# A nanobody against a DUF2622 domain-containing protein from Enterobacterales

Target sequence: MKIYTVRVELNDPASGDYDDLHKKMMTAGFSKTIESSEGIVYHLPDAEYEFKSETETIRTVLDKAYQVATGIKSGSRVLVTESAGRMWKGLKKV

Starting nanobody sequence: QVQLQESGGGLVQAGGSLRLSCAVSGSLSSISSVDWYRQAPGKQRELVASLQKDGWTLYADSVKGRFTITRDNAKNTVYLQMNSLKPEDTAVYYCHAQRIVDRRGLVVVSYWGQGTQVTVSS

Structure prediction before any mutation:
Amino acid sequence: MKIYTVRVELNDPASGDYDDLHKKMMTAGFSKTIESSEGIVYHLPDAEYEFKSETETIRTVLDKAYQVATGIKSGSRVLVTESAGRMWKGLKKV
Amino acid sequence: QVQLQESGGGLVQAGGSLRLSCAVSGSLSSISSVDWYRQAPGKQRELVASLQKDGWTLYADSVKGRFTITRDNAKNTVYLQMNSLKPEDTAVYYCHAQRIVDRRGLVVVSYWGQGTQVTVSS
């Protein structure tokens, strides 16, 4: 199982564009939540996503996220990191 | 399991058109997207077009306005209509499908076809 952390910054966003982004990213398999080892689900920071797959590569994850983000606003920016581990403080429980 | 079979590639002159087909079979209920990728010699594979489960279509900037992705639900087939073809569109085109499976959260599983060659001569 590979886990990717995905961060999106929309170019010149209008009202509602980040809400639309979150919906479209979720439809594409990018989760806006993270689950602890104890099974507690937390909200990720705004415009940050988790993507889990055994079969997708960092390139194919990046291309999909970029296509979704630029489908909302051209000139948007995306960073994908293959995660070795994740820890957090201060995230809100779902 | 999902099986993908591409067809419709070939040799075409610049300015011409081709339609690629991807027949999709197997476990269809959880497919979240069907996509076309391409890989030109010496380049990395790139996403060309995507058809999302909700009907949203997305395109790479380099093909926008020239390529159209569509679906025939009766045949479980996804098409890539390629118009105004340019020599830089020469590549192997791959059909790709994603399934979202619900195993301790969302997990994405992908499937690839074998590819079909498109060659655009000047």

## The binding site

Residues are numbered sequentially along each chain, without an antibody numbering scheme. Target residues are always labelled as such, and all others belong to the nanobody. Nothing here is measured in a laboratory: every structure and every effect is computed.

The nanobody's framework and CDR2 lie against target helices, where W56 contacts target K24, V68, G71 and I72. D54 forms a salt bridge with target K24, while S33, D35 and Q98 converge on target K64. In CDR3, V108 pairs backbone to backbone with strand residue K52 of the target, and H96 and S110 hydrogen-bond to target E56.

Each trial is compared with the reference, the best design so far, which is initially the starting nanobody.

## The CDR3 strand and the helical face

When Q98K is introduced into the reference in trial 1, predicted binding declines sharply. Q98 hydrogen-bonds to target K64, and the variant has no reliable pose. Lysine cannot accept that bond and brings a like charge close to the target's, a plausible cause of the loss.

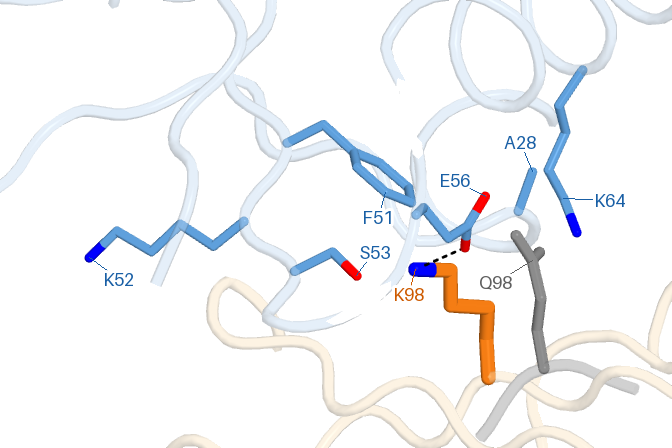
Q98K near target F51, E56 and K64, with the old side chain gray, the new one orange and target residues blue. Only one of the repeated predictions is pictured each time, with dashes for its possible hydrogen bonds; the text follows the consensus of the predictions, so the two can differ.

Trial 2 tests S50N/G105E/V108S, and binding drops steeply, per the model. S50 and G105 only graze the target, whereas V108 packs against target G29 and F51. Serine would offer less nonpolar surface there, but with three replacements and no dependable pose, the cause stays open.

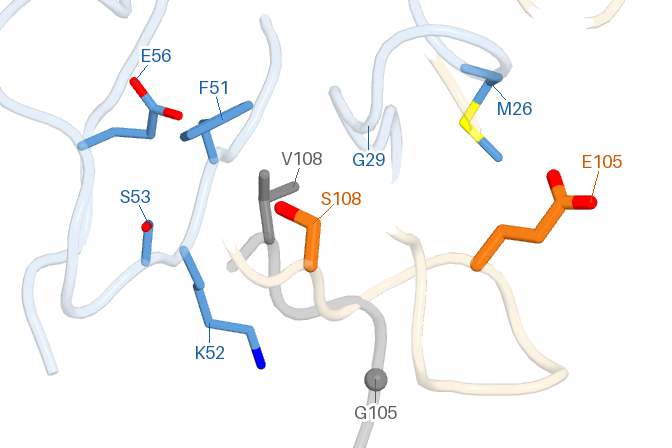
V108S and G105E overlaid on the reference pose, near target G29, F51 and K52.

Versus the reference, L58V/L106K/V108N is predicted to bind worse in trial 3. The shorter V58 keeps target Q67 but loses target V68, and K106 gives up packing on target S31. N108 preserves valine's contacts and adds hydrogen bonds to the backbone of target G29 and K52, while Q98 gains contacts with target A28 and F51. Extra hydrogen bonds evidently do not guarantee a better design.

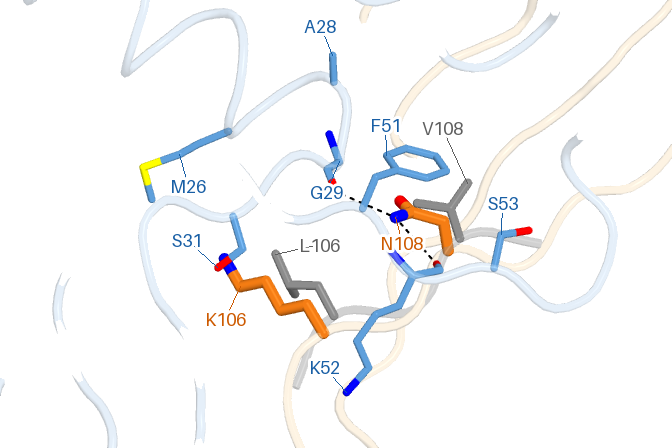
V108N and L106K with target G29, S31, F51 and K52.

Per the model, W56L in trial 4 probably impairs recognition severely. Of tryptophan's partners, leucine retains only target K24, losing target V68, G71 and I72. The D54 salt bridge also disappears, and new contacts from L47 and Q52 do not compensate. The broad indole ring seems to span a surface that leucine cannot cover.

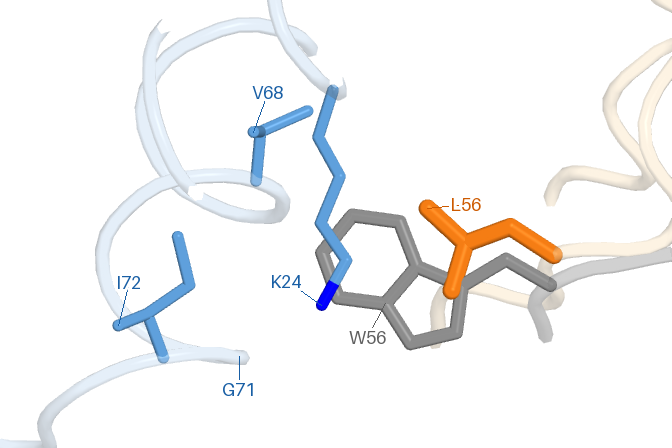
W56L with target K24, V68, G71 and I72.

Trial 5, S110R, is classified as strongly affinity-reducing in the prediction. Serine sits against target E56 and hydrogen-bonds to it, and with arginine no credible pose emerges. A positive charge beside glutamate looks attractive, but there is probably too little room for so long a side chain.

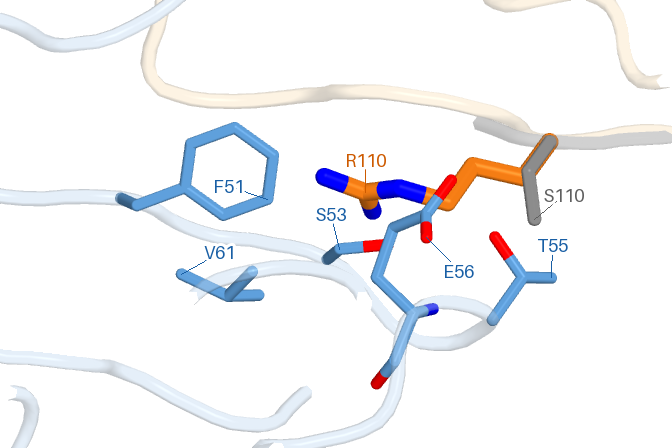
S110R overlaid on the reference pose, near target S53, T55 and E56.

## The CDR3 tip and CDR2

When L106K is introduced alone in trial 6, predicted binding improves, and the variant becomes the reference. Leucine's packing on target S31 gives way to a glancing contact with target K52, and Q98 gains a hydrogen bond to the backbone of target A28. These small changes do not clearly explain the gain. The result does suggest that the loss in trial 3 involves L58V, V108N or the combination.

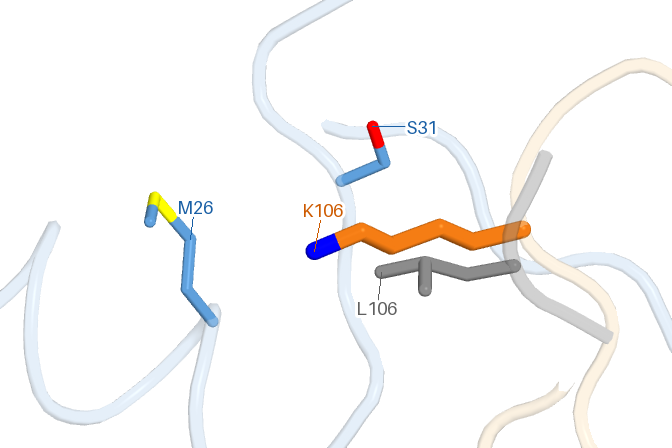
L106K with target M26 and S31.

Trial 7 tests Q52L/L58T/S110G, and modelled binding rises, so all three join L106K in the reference. L52 extends glutamine's packing on target A28 to target T27. T58 loses target V68, but its hydroxyl hydrogen-bonds to target Q67. G110 replaces serine's contacts with bonds from its backbone to target T55 and E56, perhaps because glycine allows a closer approach. R104 loses its backbone bond to target K52. No single replacement can be given the credit.

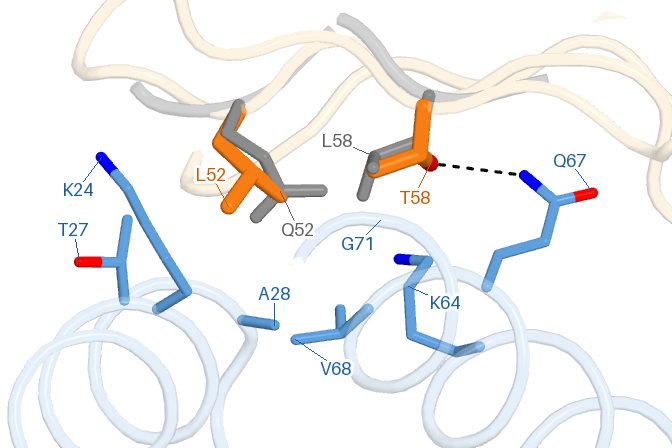
L58T and Q52L with target T27, A28, Q67 and V68.

Versus this new reference, S32D/R104K/G105R is expected to bind far worse in trial 8. S32 only brushes target T27 and G105 has no stable partner, but R104 forms a salt bridge with target E35. Lysine keeps the charge with less reach and fewer hydrogen-bond donors. The variant yields no reliable pose, and any of the three could be responsible.

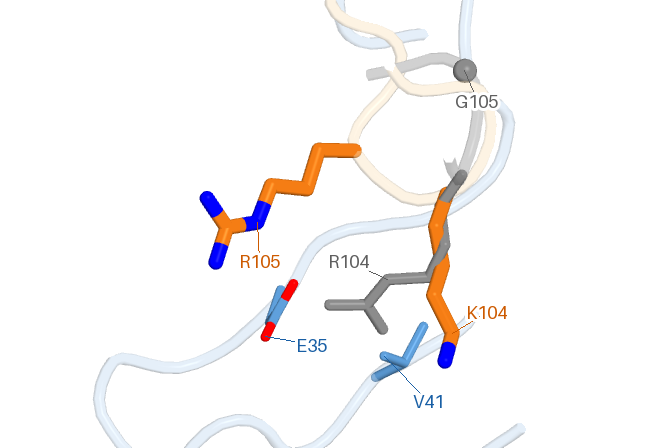
R104K and G105R overlaid on the reference pose, near target E35 and V41.

Per the model, R104I in trial 9 probably impairs recognition greatly. Isoleucine cannot form the salt bridge with target E35, and the complex is no longer placed with confidence. This single replacement suggests that the loop tip benefits from arginine's long, charged side chain.

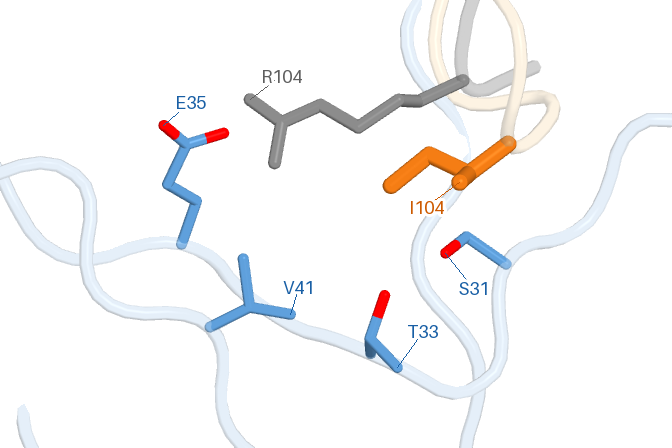
R104I overlaid on the reference pose, near target T33, E35 and V41.

The predicted classification of L52T, in trial 10, is strongly affinity-reducing. L52 lies on target T27 and A28, and the threonine variant has no convincing pose. Since polar glutamine also packs here, shorter reach or branching close to the backbone is a likelier cause than polarity alone.

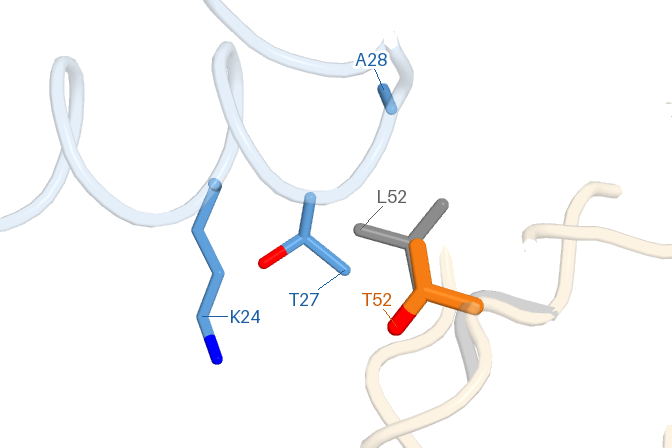
L52T overlaid on the reference pose, near target K24, T27 and A28.

## Contacts across the CDR loops

When S33G/V108T/G110V is introduced in trial 11, predicted binding falls sharply. Glycine removes the hydroxyl that bonds to target K64, threonine puts a polar group by target F51, and valine adds bulk where the backbone meets target T55 and E56. Each could hurt, and no dependable pose remains to distinguish them.

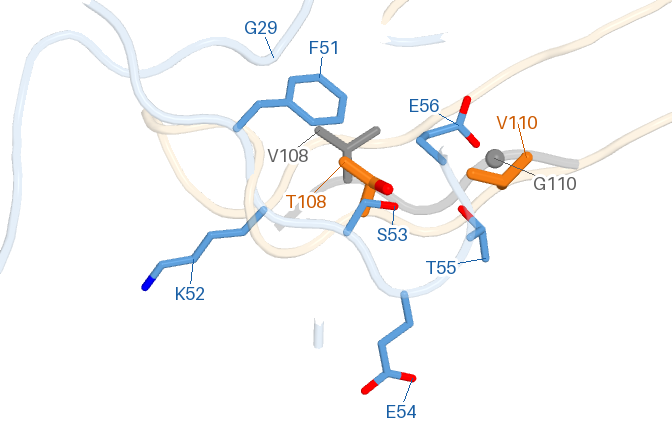
V108T and G110V overlaid on the reference pose, near target F51, T55 and E56.

Trial 12 tests S50N/D54Q/V107E, and computed binding drops heavily. N50 remains marginal, Q54 trades the salt bridge with target K24 for a faint contact with target T27, and E107 loses valine's packing on target M1. The nanobody shifts, and W56 loses target I72. Removing charge at one contact and adding it at another may both contribute.

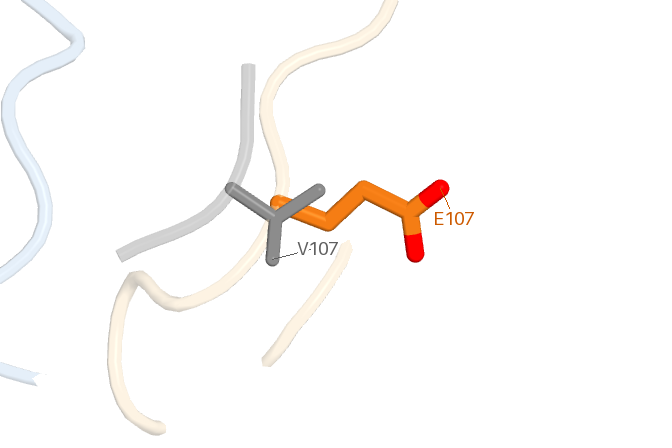
V107E with the reference binder overlaid on the new pose, and no target residue near enough to draw.

Versus the reference, S33E/Q98M/K106R is predicted to bind far worse in trial 13, with no trustworthy pose. S33 and Q98 both hydrogen-bond to target K64, while K106 hardly meets the target. Methionine gives up a good acceptor, and glutamate adds charge next to the salt bridge that D35 already makes, but the effects cannot be separated.

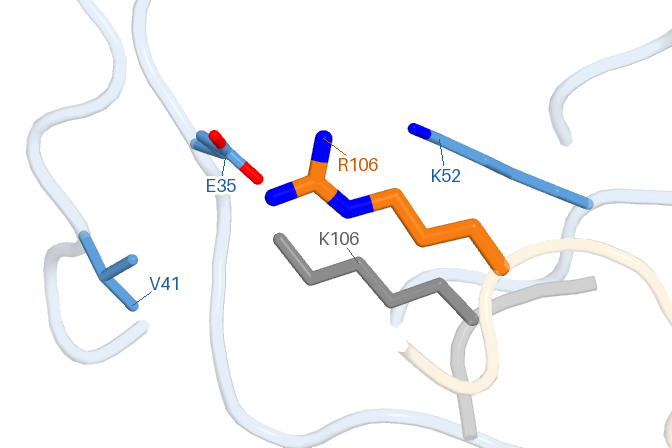
K106R overlaid on the reference pose, near target E35, V41 and K52.

Per the model, W56L/I100N/R104K in trial 14 probably damages recognition badly. No reliable pose survives these changes to the aromatic contact, the packing on target G29 and the partner of target E35. W56L is already very costly alone in trial 4, so little can be concluded about the other two.

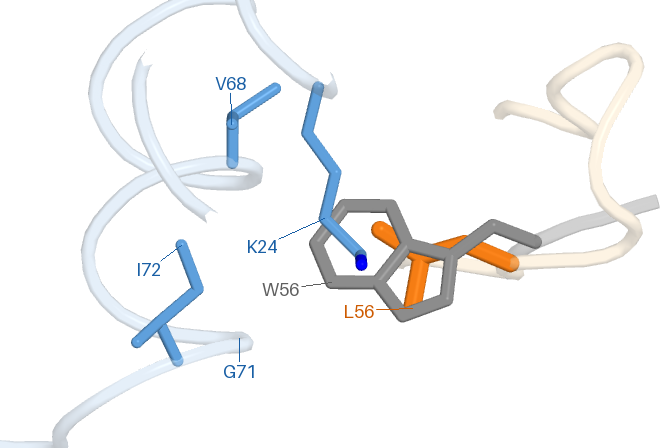
W56L with target K24, V68, G71 and I72.

Trial 15, S32F/L52I/D54N, falls in the strongly affinity-reducing class, as modelled, and its pose is uncertain. Phenylalanine adds bulk near target T27, isoleucine branches near the backbone as T52 does, and asparagine removes the charge facing target K24. Even the two conservative-looking replacements alter shape or charge at a contact, though neither is isolated here.

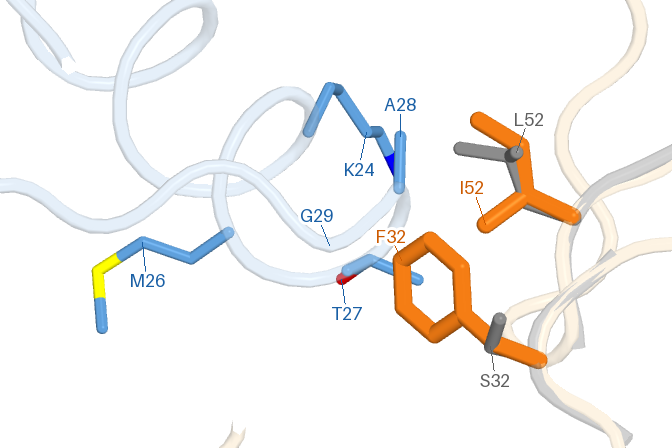
L52I and S32F overlaid on the reference pose, near target T27, A28 and G29.

When S32V/S33P/D54Y is introduced in trial 16, predicted binding again declines steeply, leaving no credible pose. Valine alters a marginal contact with target T27. Proline removes the hydroxyl facing target K64 and constrains CDR1, while tyrosine cannot form the salt bridge with target K24. Their shares of the loss are unknown.

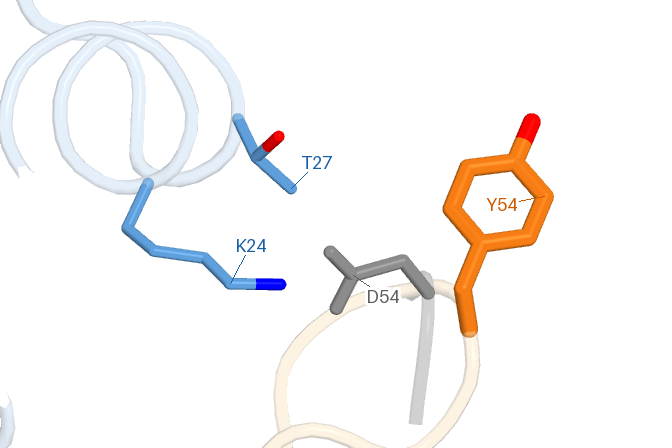
D54Y overlaid on the reference pose, near target K24 and T27.

## Polar partners of the target's charged residues

Trial 17 tests S33Q, and binding holds about steady, per the model. Glutamine loses serine's hydrogen bond and only skims target A28 and K64. R104 regains its backbone bond to target K52, while G110 loses its bond to target E56. The S33 bond appears dispensable, perhaps because D35 and Q98 still engage target K64. The reference is unchanged.

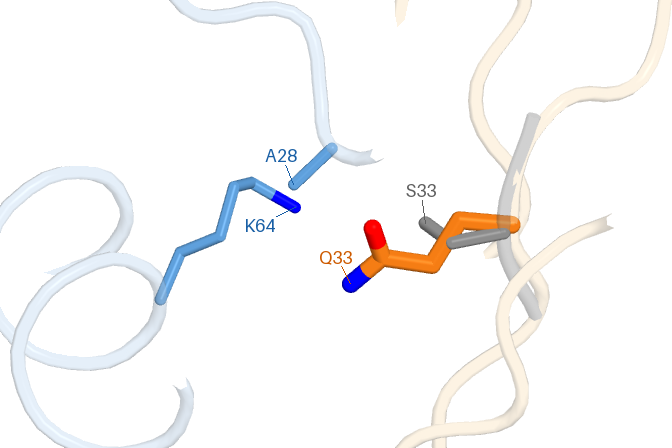
S33Q with target A28 and K64.

Versus the reference, H96K is predicted to bind about equally well in trial 18. The hydrogen bond to target E56 becomes a salt bridge. S50 takes over from Q98 in bonding to target K64, and R104 regains its backbone bond to target K52. These exchanges seem to balance, and H96 is retained.

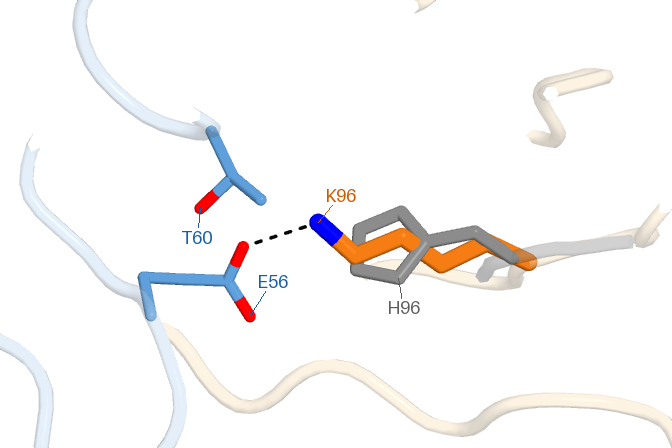
H96K with target E56 and T60.

Per the model, D54S in trial 19 probably impairs recognition severely, and no reliable pose is found. Serine is too short and lacks the charge to reproduce the salt bridge with target K24. Every variant that removes this aspartate fares far worse, and this one isolates the position, suggesting that the charge pair matters.

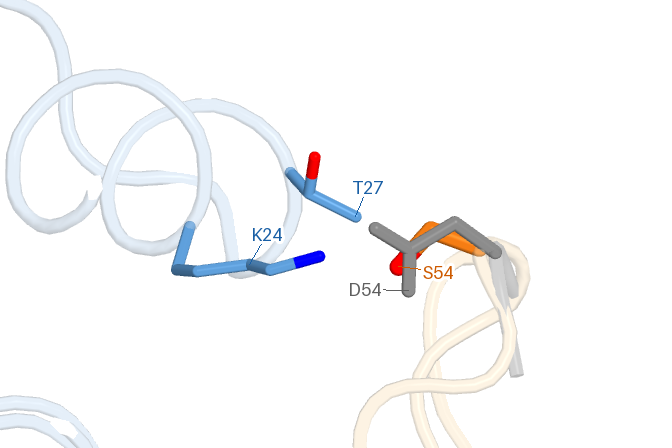
D54S overlaid on the reference pose, near target K24 and T27.

## The assembled interface

The best design overall is that of trial 7, carrying Q52L/L58T/L106K/S110G. It is predicted to bind far better than the starting nanobody, with a confidently modelled interface.

Final sequence: QVQLQESGGGLVQAGGSLRLSCAVSGSLSSISSVDWYRQAPGKQRELVASLLKDGWTTYADSVKGRFTITRDNAKNTVYLQMNSLKPEDTAVYYCHAQRIVDRRGKVVVGYWGQGTQVTVSS

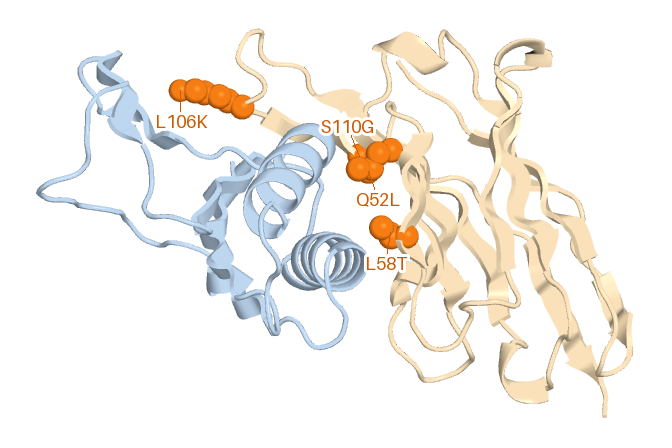
The final complex, with the target pale blue, the nanobody pale orange and side chains that differ from the start as orange spheres.

## What this target wants from a binder

On the helical face, the predictions favor a large aromatic at position 56, covering target V68, G71 and I72, and aspartate at 54 opposite target K24. They prefer leucine to threonine at 52, against target T27 and A28. Threonine at 58 and glycine at 110 belong to the best combination, though their separate contributions are unknown. Framework residues Y37, Q44 and L47 also contact the helices but are untested.

In CDR3, the predictions favor arginine at 104 for target E35, lysine over leucine at 106, and neutral glutamine at 98 beside target K64, which also pairs with D35. Valine at 108 packs on target F51 while its backbone pairs with the strand, and its polar replacements appear only in poorer combinations. Position 33 tolerates glutamine, and position 96 tolerates lysine.

The changes to avoid, on these predictions, are shrinking W56, removing the charge of D54 or R104, shortening L52, placing a positive charge at 98 and putting a bulky side chain at 110.